# A minibinder for a bacterial four helix bundle protein

The target is a four helix bundle protein from bacteria.

Target sequence: MMGARNYKDLLAWQKSMDLVEACYKLTMNFPATERYGLTDQLRRAAVSIPANIAEGQGRHYEAEFVRFLYIASGSLAELETHIYIAQRLGYLGLLETDQLLENAAEIGRMLNGLISSQKKKLAGQ

Starting binder: MDEEERFREIRERIAWLERKIEELEKEMENSGSSPGSEIELAWFKELLEMLKRLLEEFMAEDS

Co-folded model of the target and the binder:
Amino acid sequence: MMGARNYKDLLAWQKSMDLVEACYKLTMNFPATERYGLTDQLRRAAVSIPANIAEGQGRHYEAEFVRFLYIASGSLAELETHIYIAQRLGYLGLLETDQLLENAAEIGRMLNGLISSQKKKLAGQ
Amino acid sequence: MDEEERFREIRERIAWLERKIEELEKEMENSGSSPGSEIELAWFKELLEMLKRLLEEFMAEDS
């Protein structure tokens, strides 16, 4: 299977794609003045999560995968910050904020598990 | 602002992705593919398909 990658089978990738869709849907209601501000920053942080999972997963080198998983974790933290900012500015309601943050927390637990698993493999080498 | 302005960011990102995909495909034809370019191409195509679907959904909801 030329060009095939297994990252689409990772639950973390699948859930992060769902989070991207949710972020795009909810930011459609943000004020037009935020189009190239908070809306853009929030969407970019969200997209970066599955992008880095995909980039890392296709390697035979566990150290490279861990590196990209840490980058994805950083993007997740950035996204969470933007979600809190949006809530404080009144662009997101409490229920919407709680839903996005719970989805983000679930992805965070999946990333931590993958990182721990891969680091154990590296230490055993 | 009208509907066109509301969807402008998504449309611009779709156009950017279409251009990047075309550029990558030409590079791969001329120089051969690599694991890095194959991963990037696949990712851009996944993101493009998602954004096109979302744009259609948003436009249908606004009609």

All structures and effects described here are computed predictions, not measurements, and real binding may differ.

## 1. Positions 38 and 51

The starting binder is the first reference, the best design so far against which a mutant is judged. This mutant has aspartate in place of Glu38, which has no stable target contact, and asparagine in place of Leu51, which rests against target Tyr24.

The pair is predicted to diminish binding sharply and is dropped. No reliable binding pose emerges, plausibly because a polar amide is a poor partner for the tyrosine ring, although the two substitutions are not separated.

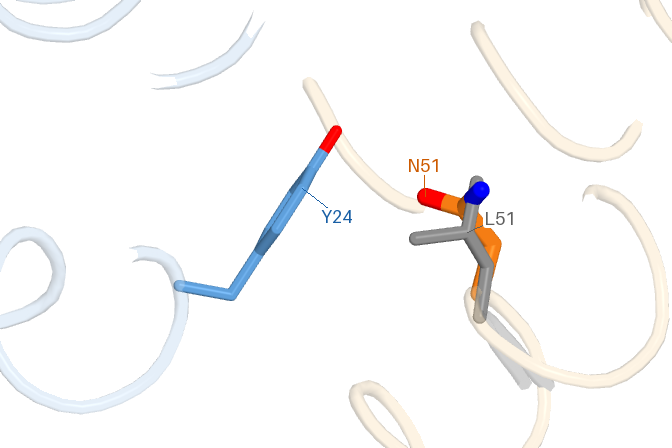
Asparagine (orange) in place of Leu51 (gray), overlaid on the reference pose beside target Tyr24 (blue). In every panel, a dashed line is a polar contact in that particular model; a bond that most other predictions lack is treated as absent in the text.

## 2. Positions 6 and 7

Glutamine stands in place of Arg6 and asparagine in place of Phe7. Both original residues lie against target Met28.

Predicted binding diminishes, and the reference stays. The mutant cannot be placed with confidence; a loss of nonpolar cover over the methionine may be responsible.

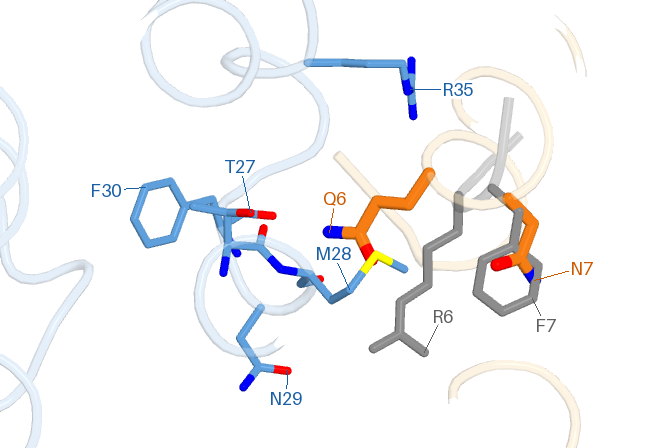
Glutamine and asparagine in place of Arg6 and Phe7, overlaid on the reference pose near target Met28, Asn29 and Arg35.

## 3. Position 10

Arginine is put in place of Ile10, which contacts target Tyr24.

This substitution is expected to diminish binding greatly and is not kept. The pose becomes uncertain, probably because a long, charged side chain suits this site less well than a compact hydrocarbon.

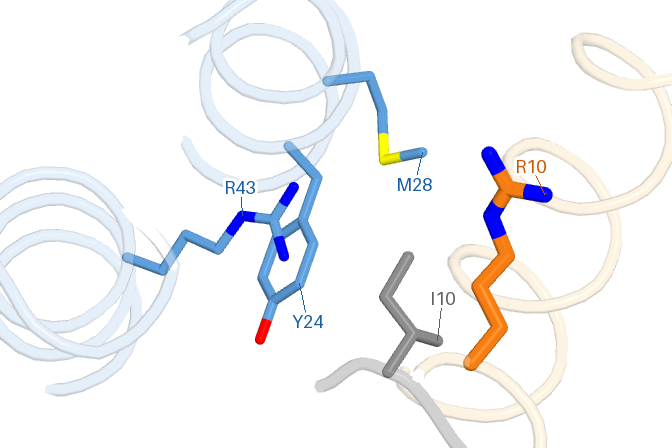
Arginine in place of Ile10, superimposed on the reference pose with target Tyr24, Met28 and Arg43.

## 4. Positions 10 and 47

The mutant carries leucine in place of Ile10 and glutamate in place of Leu47. The old side chains touch target Tyr24 and Val47, respectively.

Modelled binding diminishes steeply, leaving the reference unchanged. No dependable pose is found. Burying a carboxylate against valine seems the likelier cost, but the altered branching at position 10 may also matter.

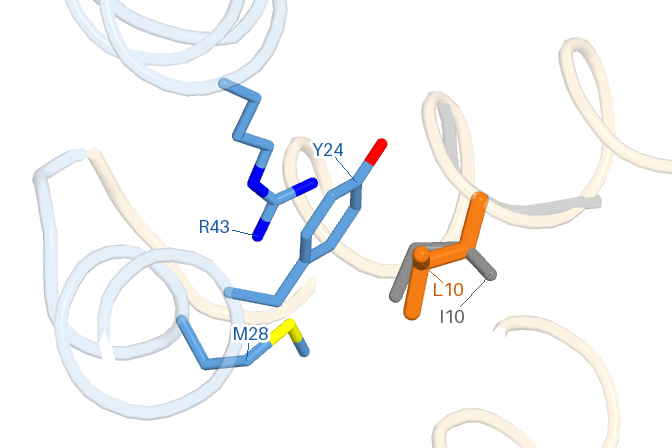
Leucine in place of Ile10, overlaid on the reference pose with target Tyr24, Met28 and Arg43.

## 5. Positions 46 and 47

Alanine in place of Glu46 accompanies arginine in place of Leu47. In the reference, Glu46 forms a salt bridge with target Lys8, and Leu47 meets target Val47.

Together they are predicted to diminish binding severely, and neither is retained. The new contacts cannot be assigned. Removing an ion pair and bringing charge into a nonpolar contact could both contribute.

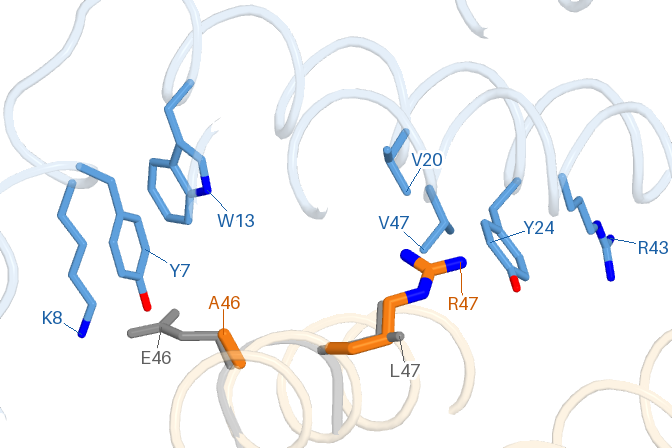
Alanine and arginine in place of Glu46 and Leu47, laid over the reference pose near target Lys8, Trp13 and Val47.

## 6. Position 7

Here valine appears in place of Phe7, whose ring lies on target Met28.

Binding is predicted to diminish greatly, so phenylalanine stays. The binder has no well-defined placement. Since valine is also nonpolar, the result suggests that covering the methionine takes the reach or broad face of the ring.

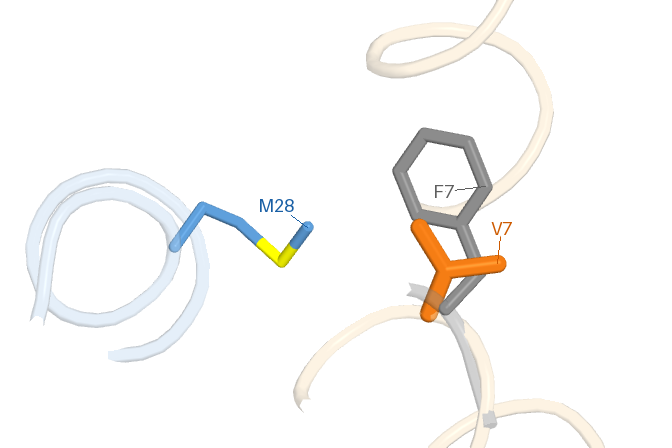
Valine in place of Phe7, overlaid on the reference pose beside target Met28.

## 7. Position 16

This mutant has glutamate in place of Trp16, a residue without a consistent partner on the target.

The substitution is predicted to boost binding, and the mutant becomes the reference. Glu16 just grazes target Arg44, while binder Arg8 gains a hydrogen bond to target Tyr36. An acid may ease the repulsion between target Arg44 and nearby binder Arg13, though so faint a contact leaves this uncertain.

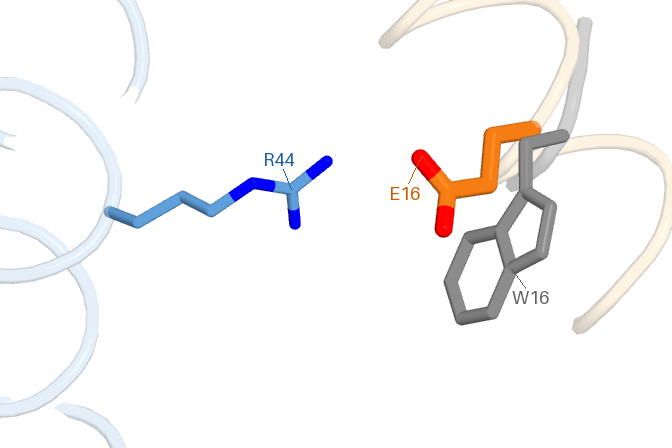
Glutamate in place of Trp16, with target Arg44.

## 8. Position 50

Histidine is introduced in place of Met50, which sits against target Val20 and Glu21.

Computed binding diminishes sharply, and the substitution is discarded. No trustworthy pose remains. A rigid, polar imidazole probably fits this surface less well than a nonpolar chain.

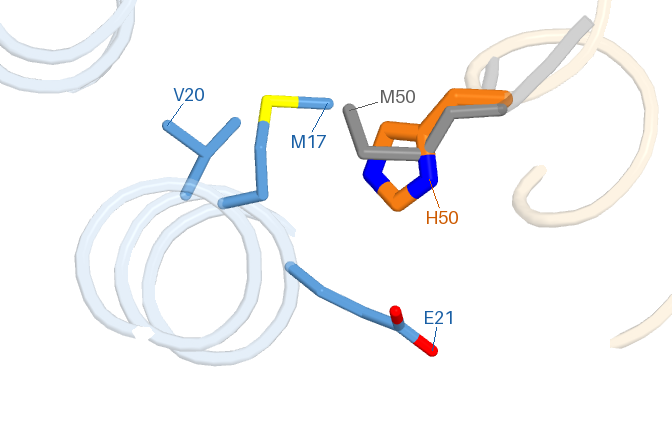
Histidine in place of Met50, superimposed on the reference pose with target Met17, Val20 and Glu21.

## 9. Positions 38 and 51

Leucine in place of Glu38 is paired with valine in place of Leu51. In the current reference, Glu38 brushes target Ala4 and Leu51 contacts target Tyr24.

The combination is expected to diminish binding heavily and is set aside. Its pose is unresolved. Valine may be too short to reach the tyrosine, and it favors helices less than leucine does, but an effect at position 38 cannot be excluded.

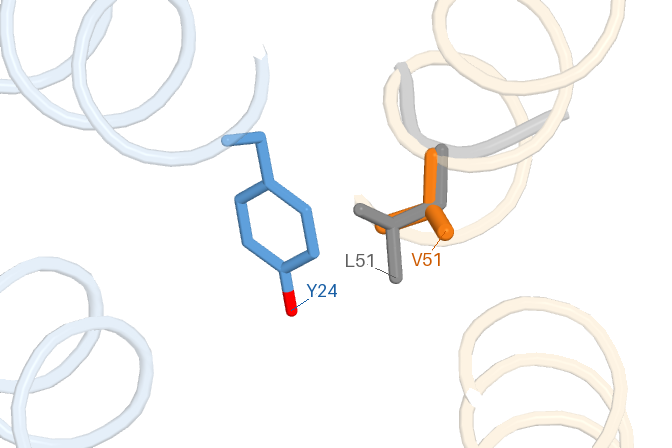
Valine in place of Leu51, overlaid on the reference pose beside target Tyr24.

## 10. Positions 5 and 6

The mutant has tryptophan in place of Glu5 and leucine in place of Arg6. Glu5 makes a salt bridge and a backbone hydrogen bond with target Arg35, and in this reference Arg6 hydrogen-bonds to target Asn29.

Predicted binding is greatly diminished, so the reference holds. With no credible pose to inspect, lost polar contacts and the bulk of the indole are both possible causes.

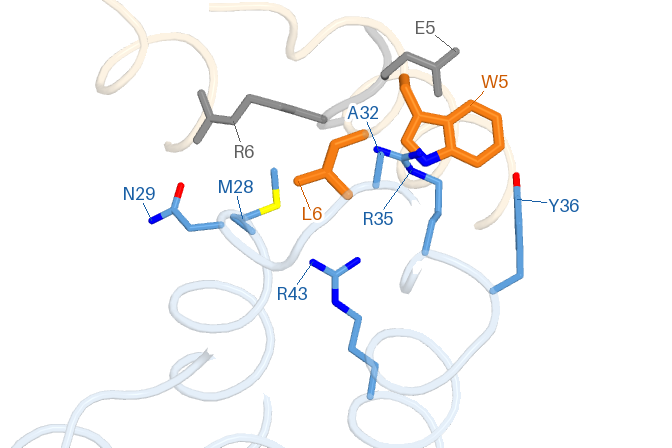
Tryptophan and leucine in place of Glu5 and Arg6, laid over the reference pose near target Met28, Asn29 and Arg35.

## 11. Positions 5 and 38

Phenylalanine goes in place of Glu5, the partner of target Arg35, and aspartate in place of Glu38, which lightly touches target Ala4.

Binding is predicted to be essentially unchanged, and the reference is kept. Phe5 preserves the backbone hydrogen bond without the salt bridge, Asp38 has no lasting contact, and binder Arg8 loses its bond to target Tyr36. The salt bridge thus appears dispensable. The apparent tolerance of Asp38 also points to Asn51 as the main liability in mutant 1.

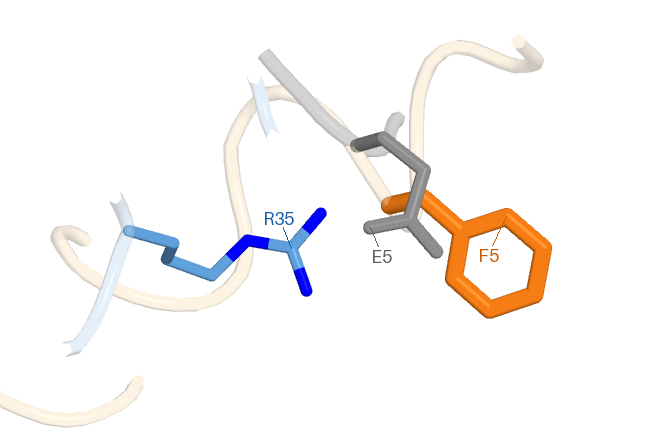
Phenylalanine in place of Glu5, with target Arg35.

## 12. Position 47

The sole substitution is isoleucine in place of Leu47, which lies against target Val47.

It is predicted to diminish binding steeply and is not carried forward. The complex can no longer be modelled reliably. Because the two side chains are isomers, shape is the probable cause: branching next to the backbone may spoil a close fit.

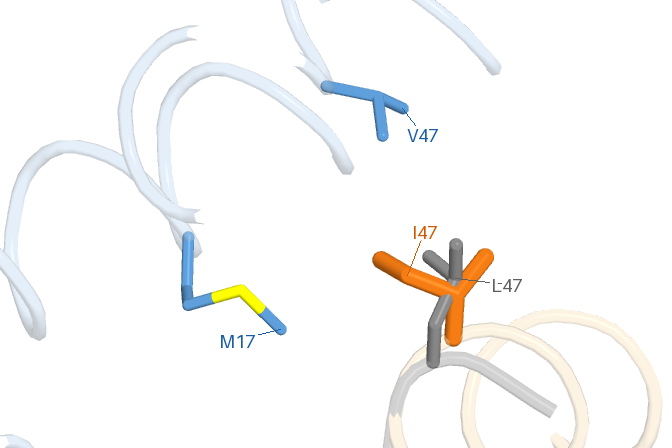
Isoleucine in place of binder Leu47, with target Met17 and Val47.

## 13. Positions 36 and 50

Asparagine in place of Gly36 comes with leucine in place of Met50. The glycine has no regular target contact, whereas the methionine touches target Val20 and Glu21.

The pair boosts predicted binding, and both substitutions enter the reference. Leu50 keeps the same partners, and Asn36 skims target Gly58 and Arg59. Binder Met1 and Glu5 settle against target Ala32 and Arg35, respectively, while binder Arg8 loses its hydrogen bond to target Tyr36. Leucine may supply the nonpolar contact with less flexibility to lose on binding, but its contribution cannot be separated from that of Asn36.

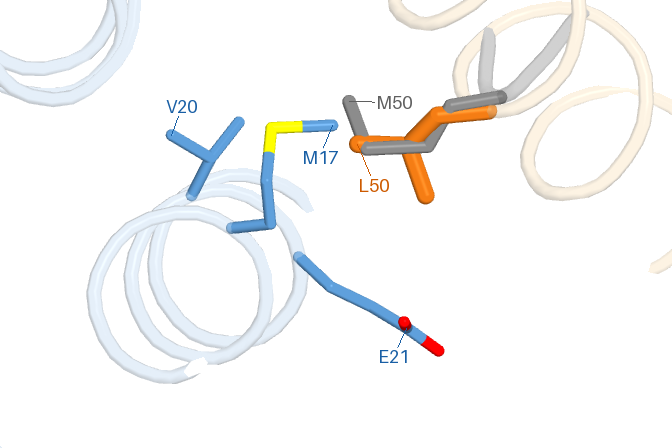
Leucine in place of Met50, with target Met17, Val20 and Glu21.

## 14. Positions 9 and 44

This mutant has leucine in place of Glu9 and histidine in place of Phe44. Glu9 lies against target Arg35 and Arg43 and forms a salt bridge with the latter, but is also close to target Asp40. Phe44 makes no persistent target contact.

A boost in binding is predicted, making this the new reference. Leu9 nestles against target Arg35, Tyr36 and Asp40, His44 stays unengaged, and binder Arg13 loses a hydrogen bond to target Tyr24. Relief of the repulsion between acids, with added packing, plausibly outweighs the lost salt bridge, although His44 could act indirectly.

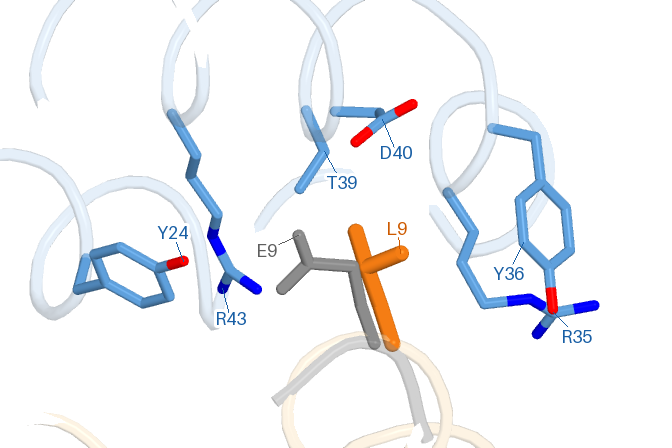
Leucine in place of Glu9, among target Arg35, Tyr36, Thr39, Asp40 and Arg43.

## 15. Position 43

Phenylalanine is set in place of Trp43, which spans target Trp13, Met17, Pro50, Ala51 and Ala54.

The substitution is expected to boost binding and is adopted. Phe43 keeps these partners except Met17 and adds a backbone hydrogen bond to target Tyr7. Binder Ile39 now meets target Ala54 and binder Arg13 leans on target Arg44, while binder Glu46 parts from target Trp13. The smaller ring may let the binder seat more closely.

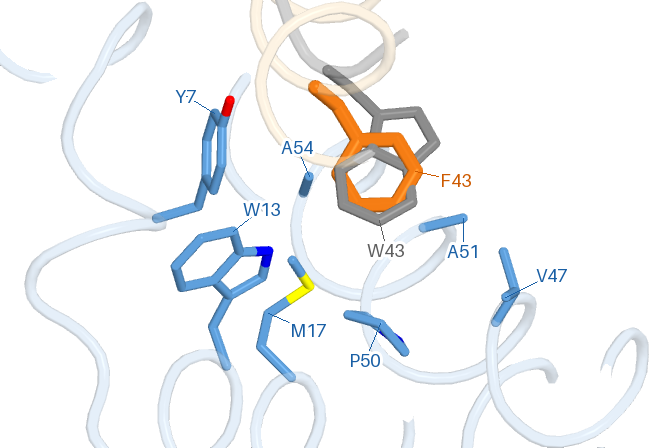
Phenylalanine in place of Trp43, with target Tyr7, Trp13, Met17, Pro50, Ala51 and Ala54.

## 16. Position 10

Arginine in place of Ile10 is now tested in the current reference, where the isoleucine still contacts target Tyr24.

Modelled binding diminishes, and isoleucine is retained. The binder shifts, leaving Arg10 without a stable partner. Binder Arg13 moves onto target Met28, hydrogen-bonding to its backbone, and binder Glu16 meets target Arg35. These contacts apparently fail to make up for those lost: Ile10 with target Tyr24, Phe7 with target Met28, and the polar bonds of Glu5 with target Arg35.

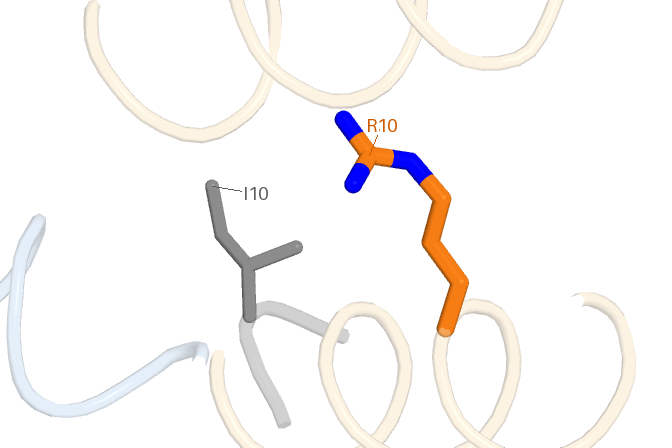
Arginine in place of Ile10, with the reference binder overlaid on the mutant's pose.

## What the target favors

The best design is mutant 15: MDEEERFRLIRERIAELERKIEELEKEMENSGSSPNSEIELAFHKELLELLKRLLEEFMAEDS

It carries Leu9, Glu16, Asn36, Phe43, His44 and Leu50. Together these are predicted to boost binding greatly over the starting binder, with a confidently modelled interface.

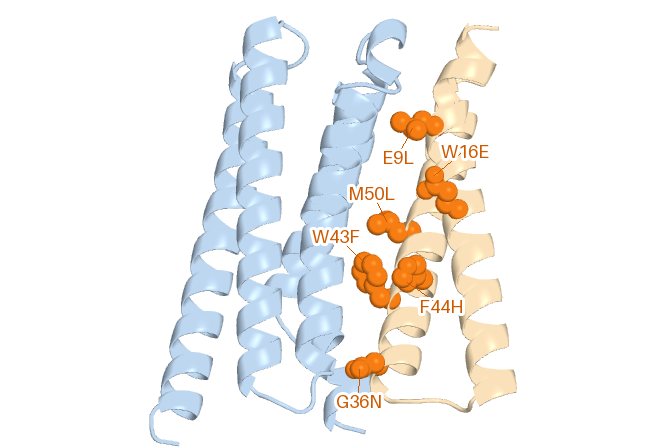
The final complex, with the target pale blue, the binder pale orange and the side chains that differ from the start as orange spheres.

The predictions favor a closely fitted nonpolar face across both binder helices. It has phenylalanine at 7 against target Met28, isoleucine at 10 and leucine at 51 against target Tyr24, and leucine at 47 against target Val47. At 43, phenylalanine is preferred to tryptophan beside target Trp13 and Pro50. Leucine also appears to suit 9 and 50, though each arrives with a second substitution. Binder Ile39, Leu54 and Phe58 extend this face but are untested.

Around it, the modelled interface pairs opposite charges: binder Glu5, Glu16, Glu46, Arg53 and Glu57 with target Arg35, Arg44, Lys8, Glu21 and Lys25, respectively. Only Glu16 is supported by a single substitution, and Glu5 seems replaceable.

The predictions argue against charged or polar side chains at binder positions 7, 10, 47, 50 and 51, and probably against an acid beside target Asp40. Nonpolar character alone is not enough: valine at 7 and isoleucine at 47 are each strongly disfavored, so length and branching need to match the target as well.